Nanobody variants against a Rhodococcus opacus serine protease

The starting design is a 120-residue nanobody modelled against a serine protease from Rhodococcus opacus. All structures and binding outcomes here are computed, and none has been checked by experiment.

Target sequence: MGLAVPINSTTRQIIAALVSAGRVRRAWLGIAGMQVPLPPKLQGRIGSKTGLQVAGVSPGSPAAEAGLRRGDIMVELDGKPIVTTTAVQRLMVEDAIDRQIEITVWRNGALVDVFARPRELAA

Starting binder: QGQLVESGGGLVQPGGSLRLSCADAGDTFSRSILAWYRQAPGKERELVARISIPGYTKYADFVKGRFTISRDNAKSTLYLQMNSLKPEDTAMYYCARSVAVRPDDAKEYWGQGTRVTVSA

Predicted structure:
């Protein structure tokens, strides 16, 4: 079975990174996430219908060093909305490696900005 | 004191403009997420706009490009420029800031609000 890979902004970034470095470089944050619906009351407060709940944080990871915690609900990363692990993975490309990025989470009744510095994902 | 004080509300005709300000006397303004909310009578408070610590903005869908949130950390002041105002924008407008006081404890602070009325 053959599939044609669609060319989009994420695919173009991967192709350009391969050409530039001779390989695809990926960033690693170190979270496990679960998409969750937000209660209607929180939807109005946060401005989103869903979020990505942090189900786990890998010890020693960029997420752990940044102070992300299990139970945080991520709503934005690097200024972009995130509601799925795929959205996070799409942003974890070469230009995120070693760059300080902002993550907005809902924690204990308030929004908090957390600052992470993703590392290169080891091949 | 660590209070948020809104100003700039008033009565305006449809299509008009207002600029809301929110002054913060506290010392955590520059490391806080800042937001404007509104509440019309009989309705729940809803997000109008939010600005993160690095300056990323988010607007509610009903804003449709009519409002601009901004922050001036040097003056500890949050702004909302409201253009093309509609009767539906009539509400009490509140500023809020969110800050992590301790590593595991976030805290939210609210102003008393400023009233915006849009009518012919």

Numbering runs sequentially along each chain, without an antibody scheme. The binder's Ile33 (CDR1) and Ile53 (CDR2) lie along the target strand from Leu111 to Phe115. Also in CDR2, Arg50, Pro54 and Tyr56 meet an acidic patch formed by target Glu76, Asp78 and Glu102, while Lys58 reaches target Gly47. Framework residues Tyr37 and Leu47 hydrogen-bond to the backbone of a target helix, at Arg45 and Gly44 respectively. In CDR3, Glu108 pairs with target Arg45, and Pro103 and Asp104 meet target Arg107 and Asn108.

Each trial edits the best design so far, called the reference, and is compared with it. The starting design is the first reference.

Trial 1. The complex with the binder bearing Ile33Pro is likely far looser than with the reference. Binder Ile33 rests against target Leu111, Val112 and Asp113, whereas the proline variant cannot be placed reliably on the target. Proline shortens the side chain's reach and removes a backbone NH, so it may disturb both the packing and the local fold. Ile33 stays.

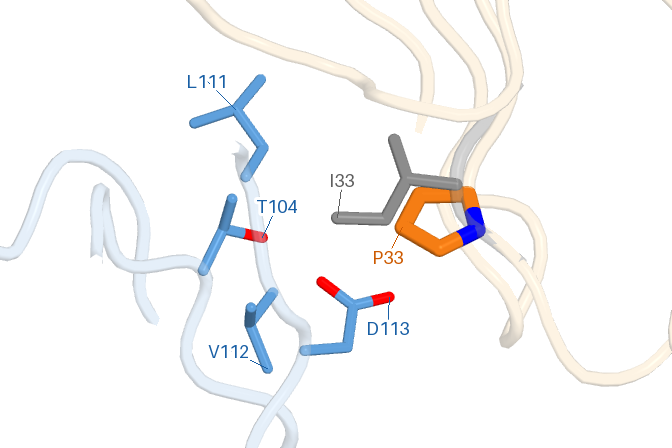
Ile33Pro laid onto the reference pose, with the old side chain gray, the new one orange, and target Thr104, Leu111, Val112 and Asp113 blue. Only one of the repeated predictions is pictured each time, with dashes for its possible hydrogen bonds; the discussion ignores those that don't recur across predictions.

Trial 2. Within the binder, the Ser98Leu edit greatly decreases predicted affinity. Ser98, in CDR3, only grazes target Ala110 and Leu111, and with leucine no dependable binding arrangement emerges. Light contact need not mean spare room: a larger side chain may crowd the interface or displace CDR3. The edit is dropped.

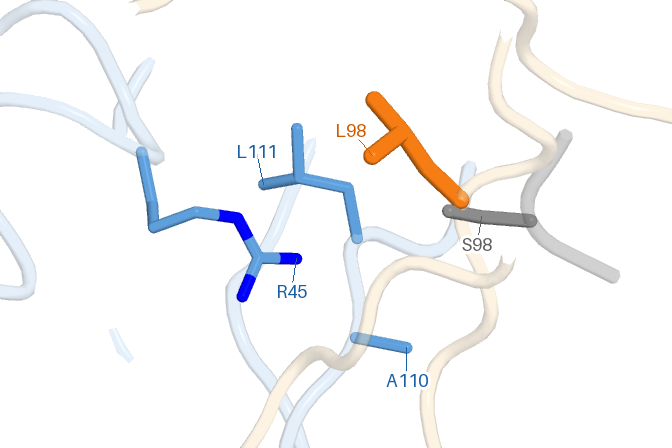
Ser98Leu laid onto the reference pose, near target Arg45, Ala110 and Leu111.

Trial 3. The expected effect of Arg50Tyr on affinity is strongly detrimental. Binder Arg50 forms a salt bridge with target Glu76, hydrogen-bonds to the backbone of target Ile46 and leans on target Leu111. The variant's placement is uncertain, plausibly because a neutral, rigid ring cannot supply that combination of charge and flexible reach. Arg50 is retained.

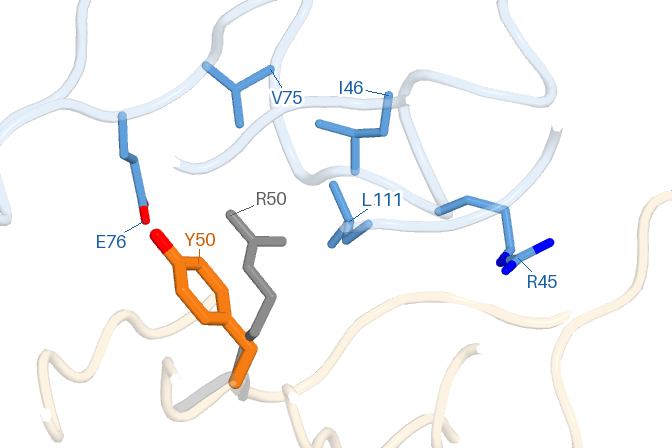
Arg50Tyr overlaid on the reference pose, with target Ile46, Glu76 and Leu111.

Trial 4. With Lys107Asn, predicted binding deteriorates sharply relative to the reference. Binder Lys107, in CDR3, makes only glancing contact with target Ala110, yet the asparagine variant has no well-defined position on the target. So little contact does not explain the loss, although an effect on the loop's shape or charge is possible. The reference keeps its lysine.

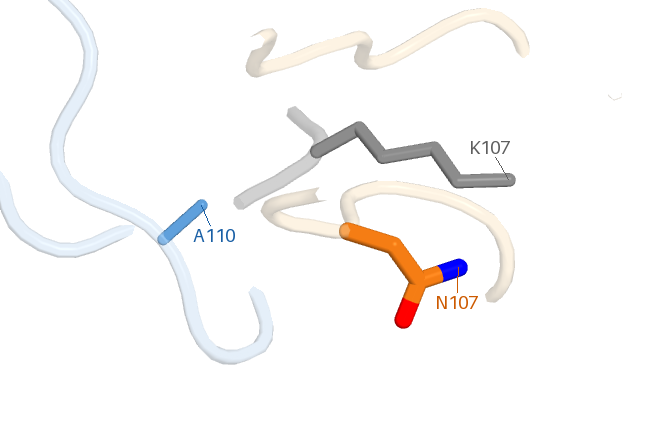
Close-up of Lys107Asn with target Ala110.

Trial 5. The Tyr56Arg variant is predicted to bind about as strongly as the reference. Binder Tyr56 hydrogen-bonds to target Asp78 and lies against Asp78, Gly79 and Glu102. Arginine keeps the Gly79 contact and forms salt bridges with both acids. Elsewhere, binder Ser52 gains a hydrogen bond to target Glu102, and binder Glu44 and Trp110 meet target Lys41 and Arg45 respectively. The new interactions may merely offset the lost ring packing and the cost of drawing charges out of water. Tyr56 stays.

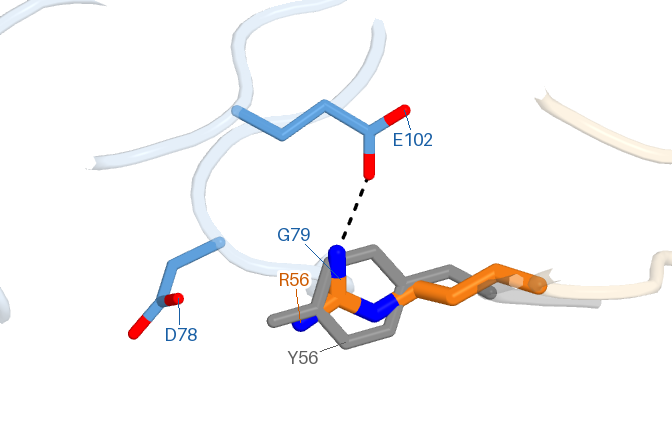
Close-up of Tyr56Arg with target Asp78, Gly79 and Glu102.

Trial 6. The complex formed with the Lys58Leu binder is likely much looser than with the reference. Binder Lys58 lies against target Gly47 and hydrogen-bonds to its backbone. A leucine side chain cannot make that bond and removes a positive charge near target Glu76, which may be why the variant finds no convincing fit. The edit is set aside.

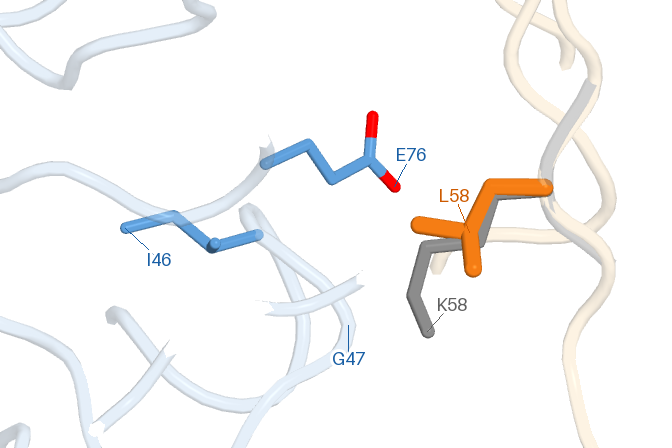
Lys58Leu laid onto the reference pose, beside target Ile46, Gly47 and Glu76.

Trial 7. The Ile33Phe edit greatly decreases the binder's computed affinity. Isoleucine's contacts with target Leu111, Val112 and Asp113 give way to a complex too uncertain to interpret. Phenylalanine is also hydrophobic, so the likely difficulty is shape: its broad ring may not fit against this strand. The reference is unchanged.

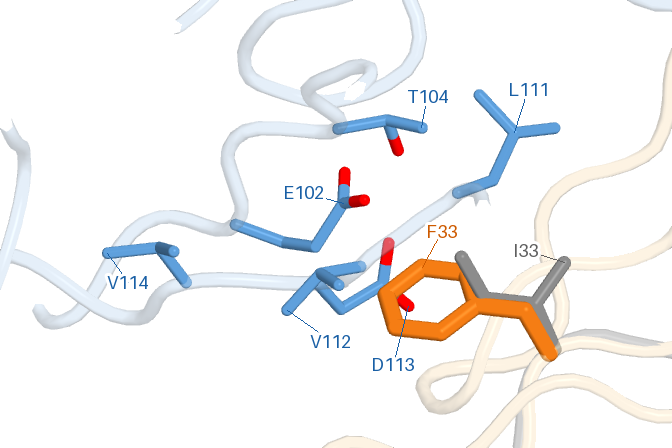
Ile33Phe overlaid on the reference pose, with target Glu102, Thr104 and Leu111 through Val114.

Trial 8. The modelled effect of Arg50Trp on affinity is severely detrimental. Binder Arg50 links target Ile46, Glu76 and Leu111, and no reliable interface is found with tryptophan in its place. Tryptophan offers ample surface and a hydrogen-bond donor, but these apparently cannot replace a slender, positively charged side chain. Arginine remains.

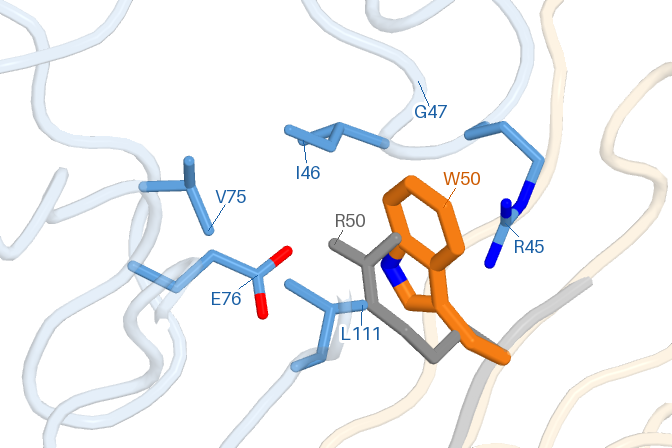
Arg50Trp laid onto the reference pose, among target Ile46, Gly47, Glu76 and Leu111.

Trial 9. For Ile53Asp, predicted binding deteriorates greatly against the reference. Binder Ile53 sits against target Asp113 and Phe115, with its backbone hydrogen-bonded to Asp113. The variant cannot be positioned with confidence. Aspartate would bring a negative charge beside that target acid and take nonpolar surface away from the ring, and either could contribute. The edit is not kept.

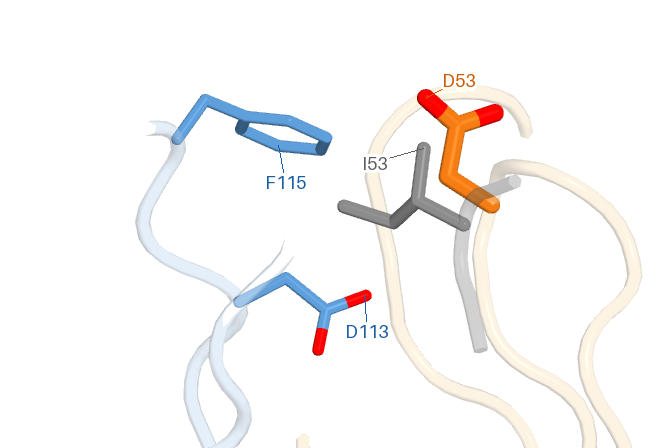
Ile53Asp overlaid on the reference pose, next to target Asp113 and Phe115.

Trial 10. It seems from the prediction that the Ser98Ile variant binds far less strongly than the reference. Binder Ser98 brushes target Ala110 and Leu111, while isoleucine, like leucine, leaves the complex poorly defined. The shared outcome of these differently branched side chains suggests that the position needs serine's small size, its hydroxyl, or both. Ser98 stays.

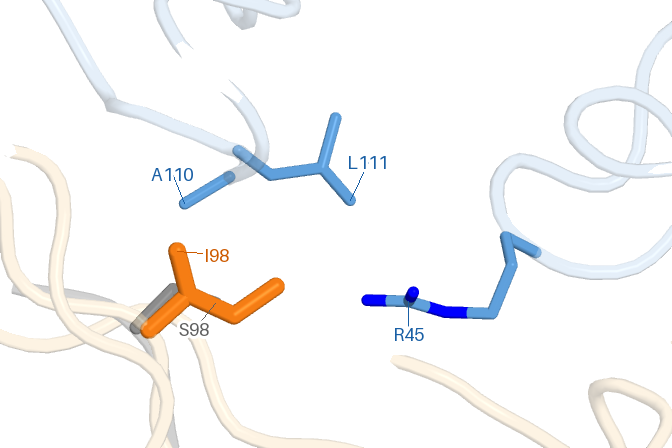
Ser98Ile laid onto the reference pose, with target Arg45, Ala110 and Leu111.

Trial 11. The complex with the binder bearing Arg50Asp is likely far looser than with the reference. No trustworthy arrangement replaces arginine's contacts with target Ile46, Glu76 and Leu111. Aspartate is probably too short to span them and may repel Glu76. Since neutral replacements also fare badly, losing the arginine may be enough to explain the result. The edit is dropped.

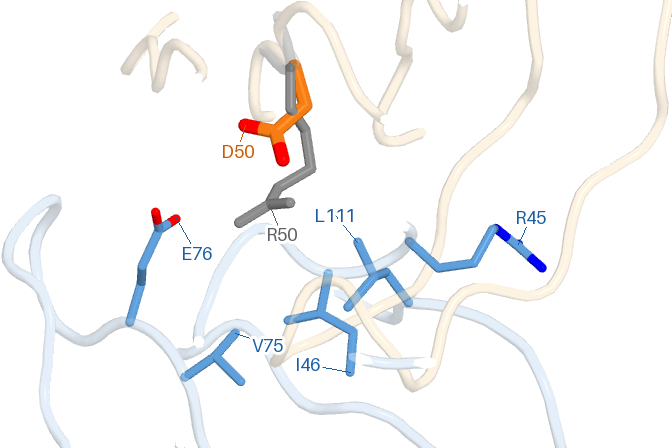
Arg50Asp overlaid on the reference pose, near target Ile46, Glu76 and Leu111.

Trial 12. Within the binder, Lys58Tyr sharply decreases expected affinity. Lysine hydrogen-bonds to the backbone of target Gly47, whereas the tyrosine variant has no settled placement. Tyrosine can donate a hydrogen bond, but like leucine it lacks the flexible, positively charged tip that seems to suit this spot. Lys58 is retained.

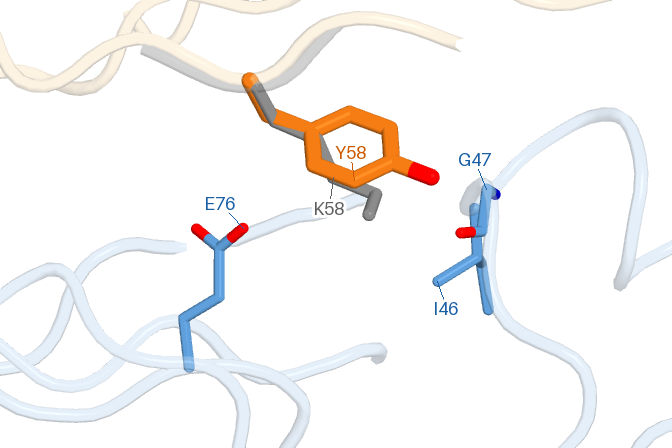
Lys58Tyr laid onto the reference pose, with target Ile46, Gly47 and Glu76.

Trial 13. The predicted effect of Pro54Gly on affinity is strongly beneficial. Binder Pro54 rests against target Glu102 and Phe115, and glycine exchanges that packing for a hydrogen bond from its own backbone to Glu102. Binder Ser52 also gains a hydrogen bond to that acid, and binder Ala100 meets target Val112. Glycine has the backbone NH that proline lacks, and its flexibility probably helps CDR2 settle around the carboxylate. This variant becomes the reference.

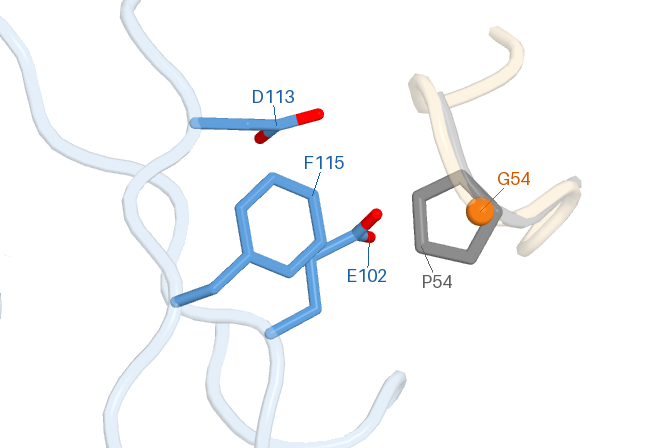
Close-up of Pro54Gly with target Glu102, Asp113 and Phe115.

Trial 14. With Val99Glu, computed binding improves relative to the reference. Binder Val99, in CDR3, has no persistent target contact, and glutamate only skims target Leu111 and Val112. Binder Asp105 gains a hydrogen bond to target Asn108, while binder Ser98 loses its packing against target Leu111 and binder Pro103 loses its backbone bond to target Arg107. These mixed changes do not clearly explain the gain, though CDR3 may sit more favorably. The edit is carried forward with Pro54Gly.

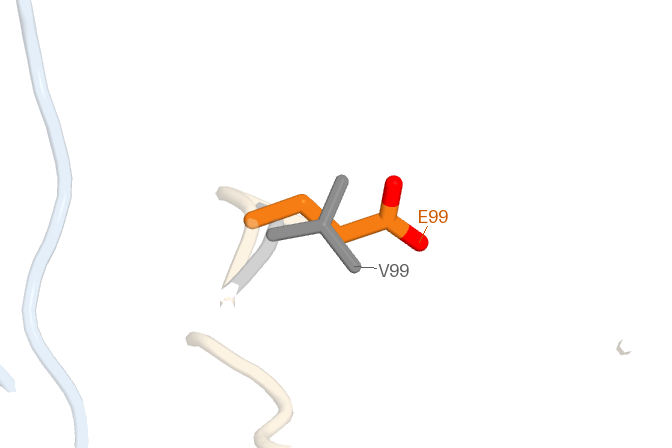
Close-up of Val99Glu, with no target residue near enough to be drawn.

Trial 15. The Ile53Asn variant is expected to bind less strongly than the reference. Asparagine preserves the backbone hydrogen bond to target Asp113 and the contacts with Asp113 and Phe115, and binder Ala106 newly touches target Ala110. The contacts alone therefore do not account for the loss. Taken with the aspartate result, it suggests that a nonpolar side chain is the better neighbor for target Phe115. Ile53 stays.

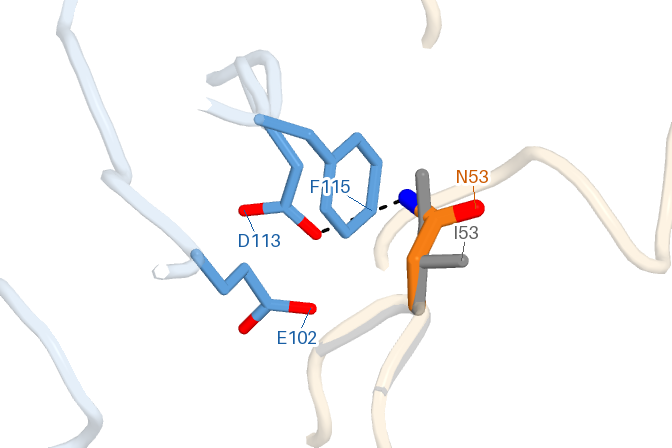
Close-up of Ile53Asn with target Glu102, Asp113 and Phe115.

Trial 16. The complex formed with the Ile33Leu binder is likely tighter than with the reference. Leucine keeps the contacts with target Leu111 and Asp113 but gives up Val112, and binder Glu108 gains contact with target Ala110. Moving the branch farther from the backbone may improve the fit without proline's constraint or phenylalanine's bulk. The edit is kept.

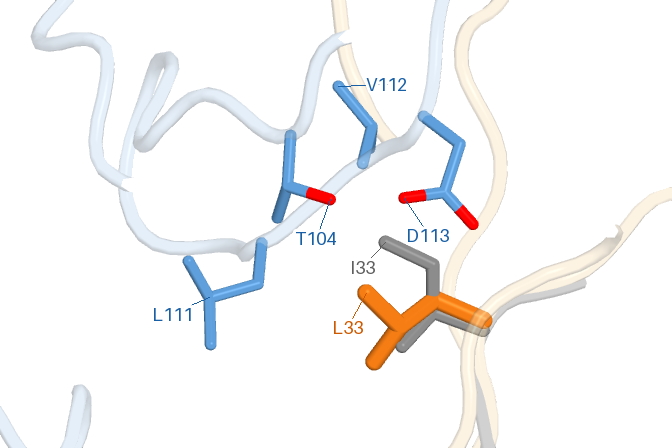
Close-up of Ile33Leu with target Thr104, Leu111, Val112 and Asp113.

The best design in the series is Ile33Leu/Pro54Gly/Val99Glu. Its interface is modelled with confidence, and its predicted binding is far better than that of the starting design.

Final binder: QGQLVESGGGLVQPGGSLRLSCADAGDTFSRSLLAWYRQAPGKERELVARISIGGYTKYADFVKGRFTISRDNAKSTLYLQMNSLKPEDTAMYYCARSEAVRPDDAKEYWGQGTRVTVSA

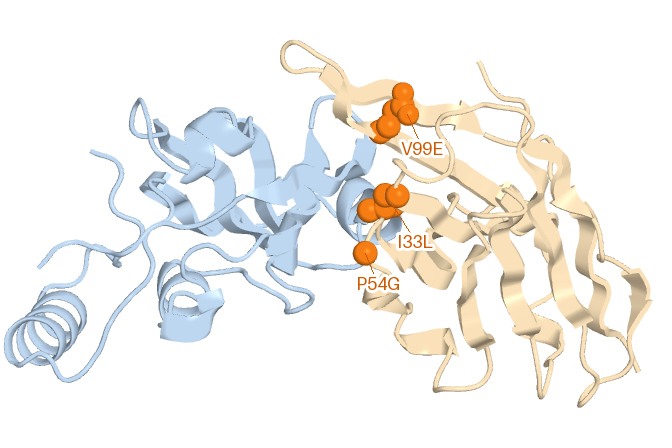
The whole final complex, with the target pale blue, the binder pale orange and the side chains that differ from the start as orange spheres.

Along the target's Leu111 to Phe115 strand, the predictions favor medium-sized aliphatic side chains on the binder: leucine at 33 and isoleucine at 53. They also favor the small, polar Ser98, which hydrogen-bonds to the backbone of target Leu111 in the final model. At the acidic patch, they favor binder Arg50 for target Glu76, and Gly54, whose backbone joins binder Ser52 in bonding to target Glu102. Tyrosine and arginine serve about equally at binder position 56, at least in the starting design. Lysine is preferred at binder positions 58 and 107 and glutamate at 99, although only Lys58 has a clear partner, the backbone of target Gly47. Binder Tyr37, Leu47 and Glu108 hold the target helix in both the starting and final models, but no trial tests them.

The predictions argue against proline or a large ring at binder position 33, aromatic or acidic replacements at 50, polar side chains at 53, proline at 54, bulky hydrophobic residues at 98, and giving up the lysine at 58 or 107.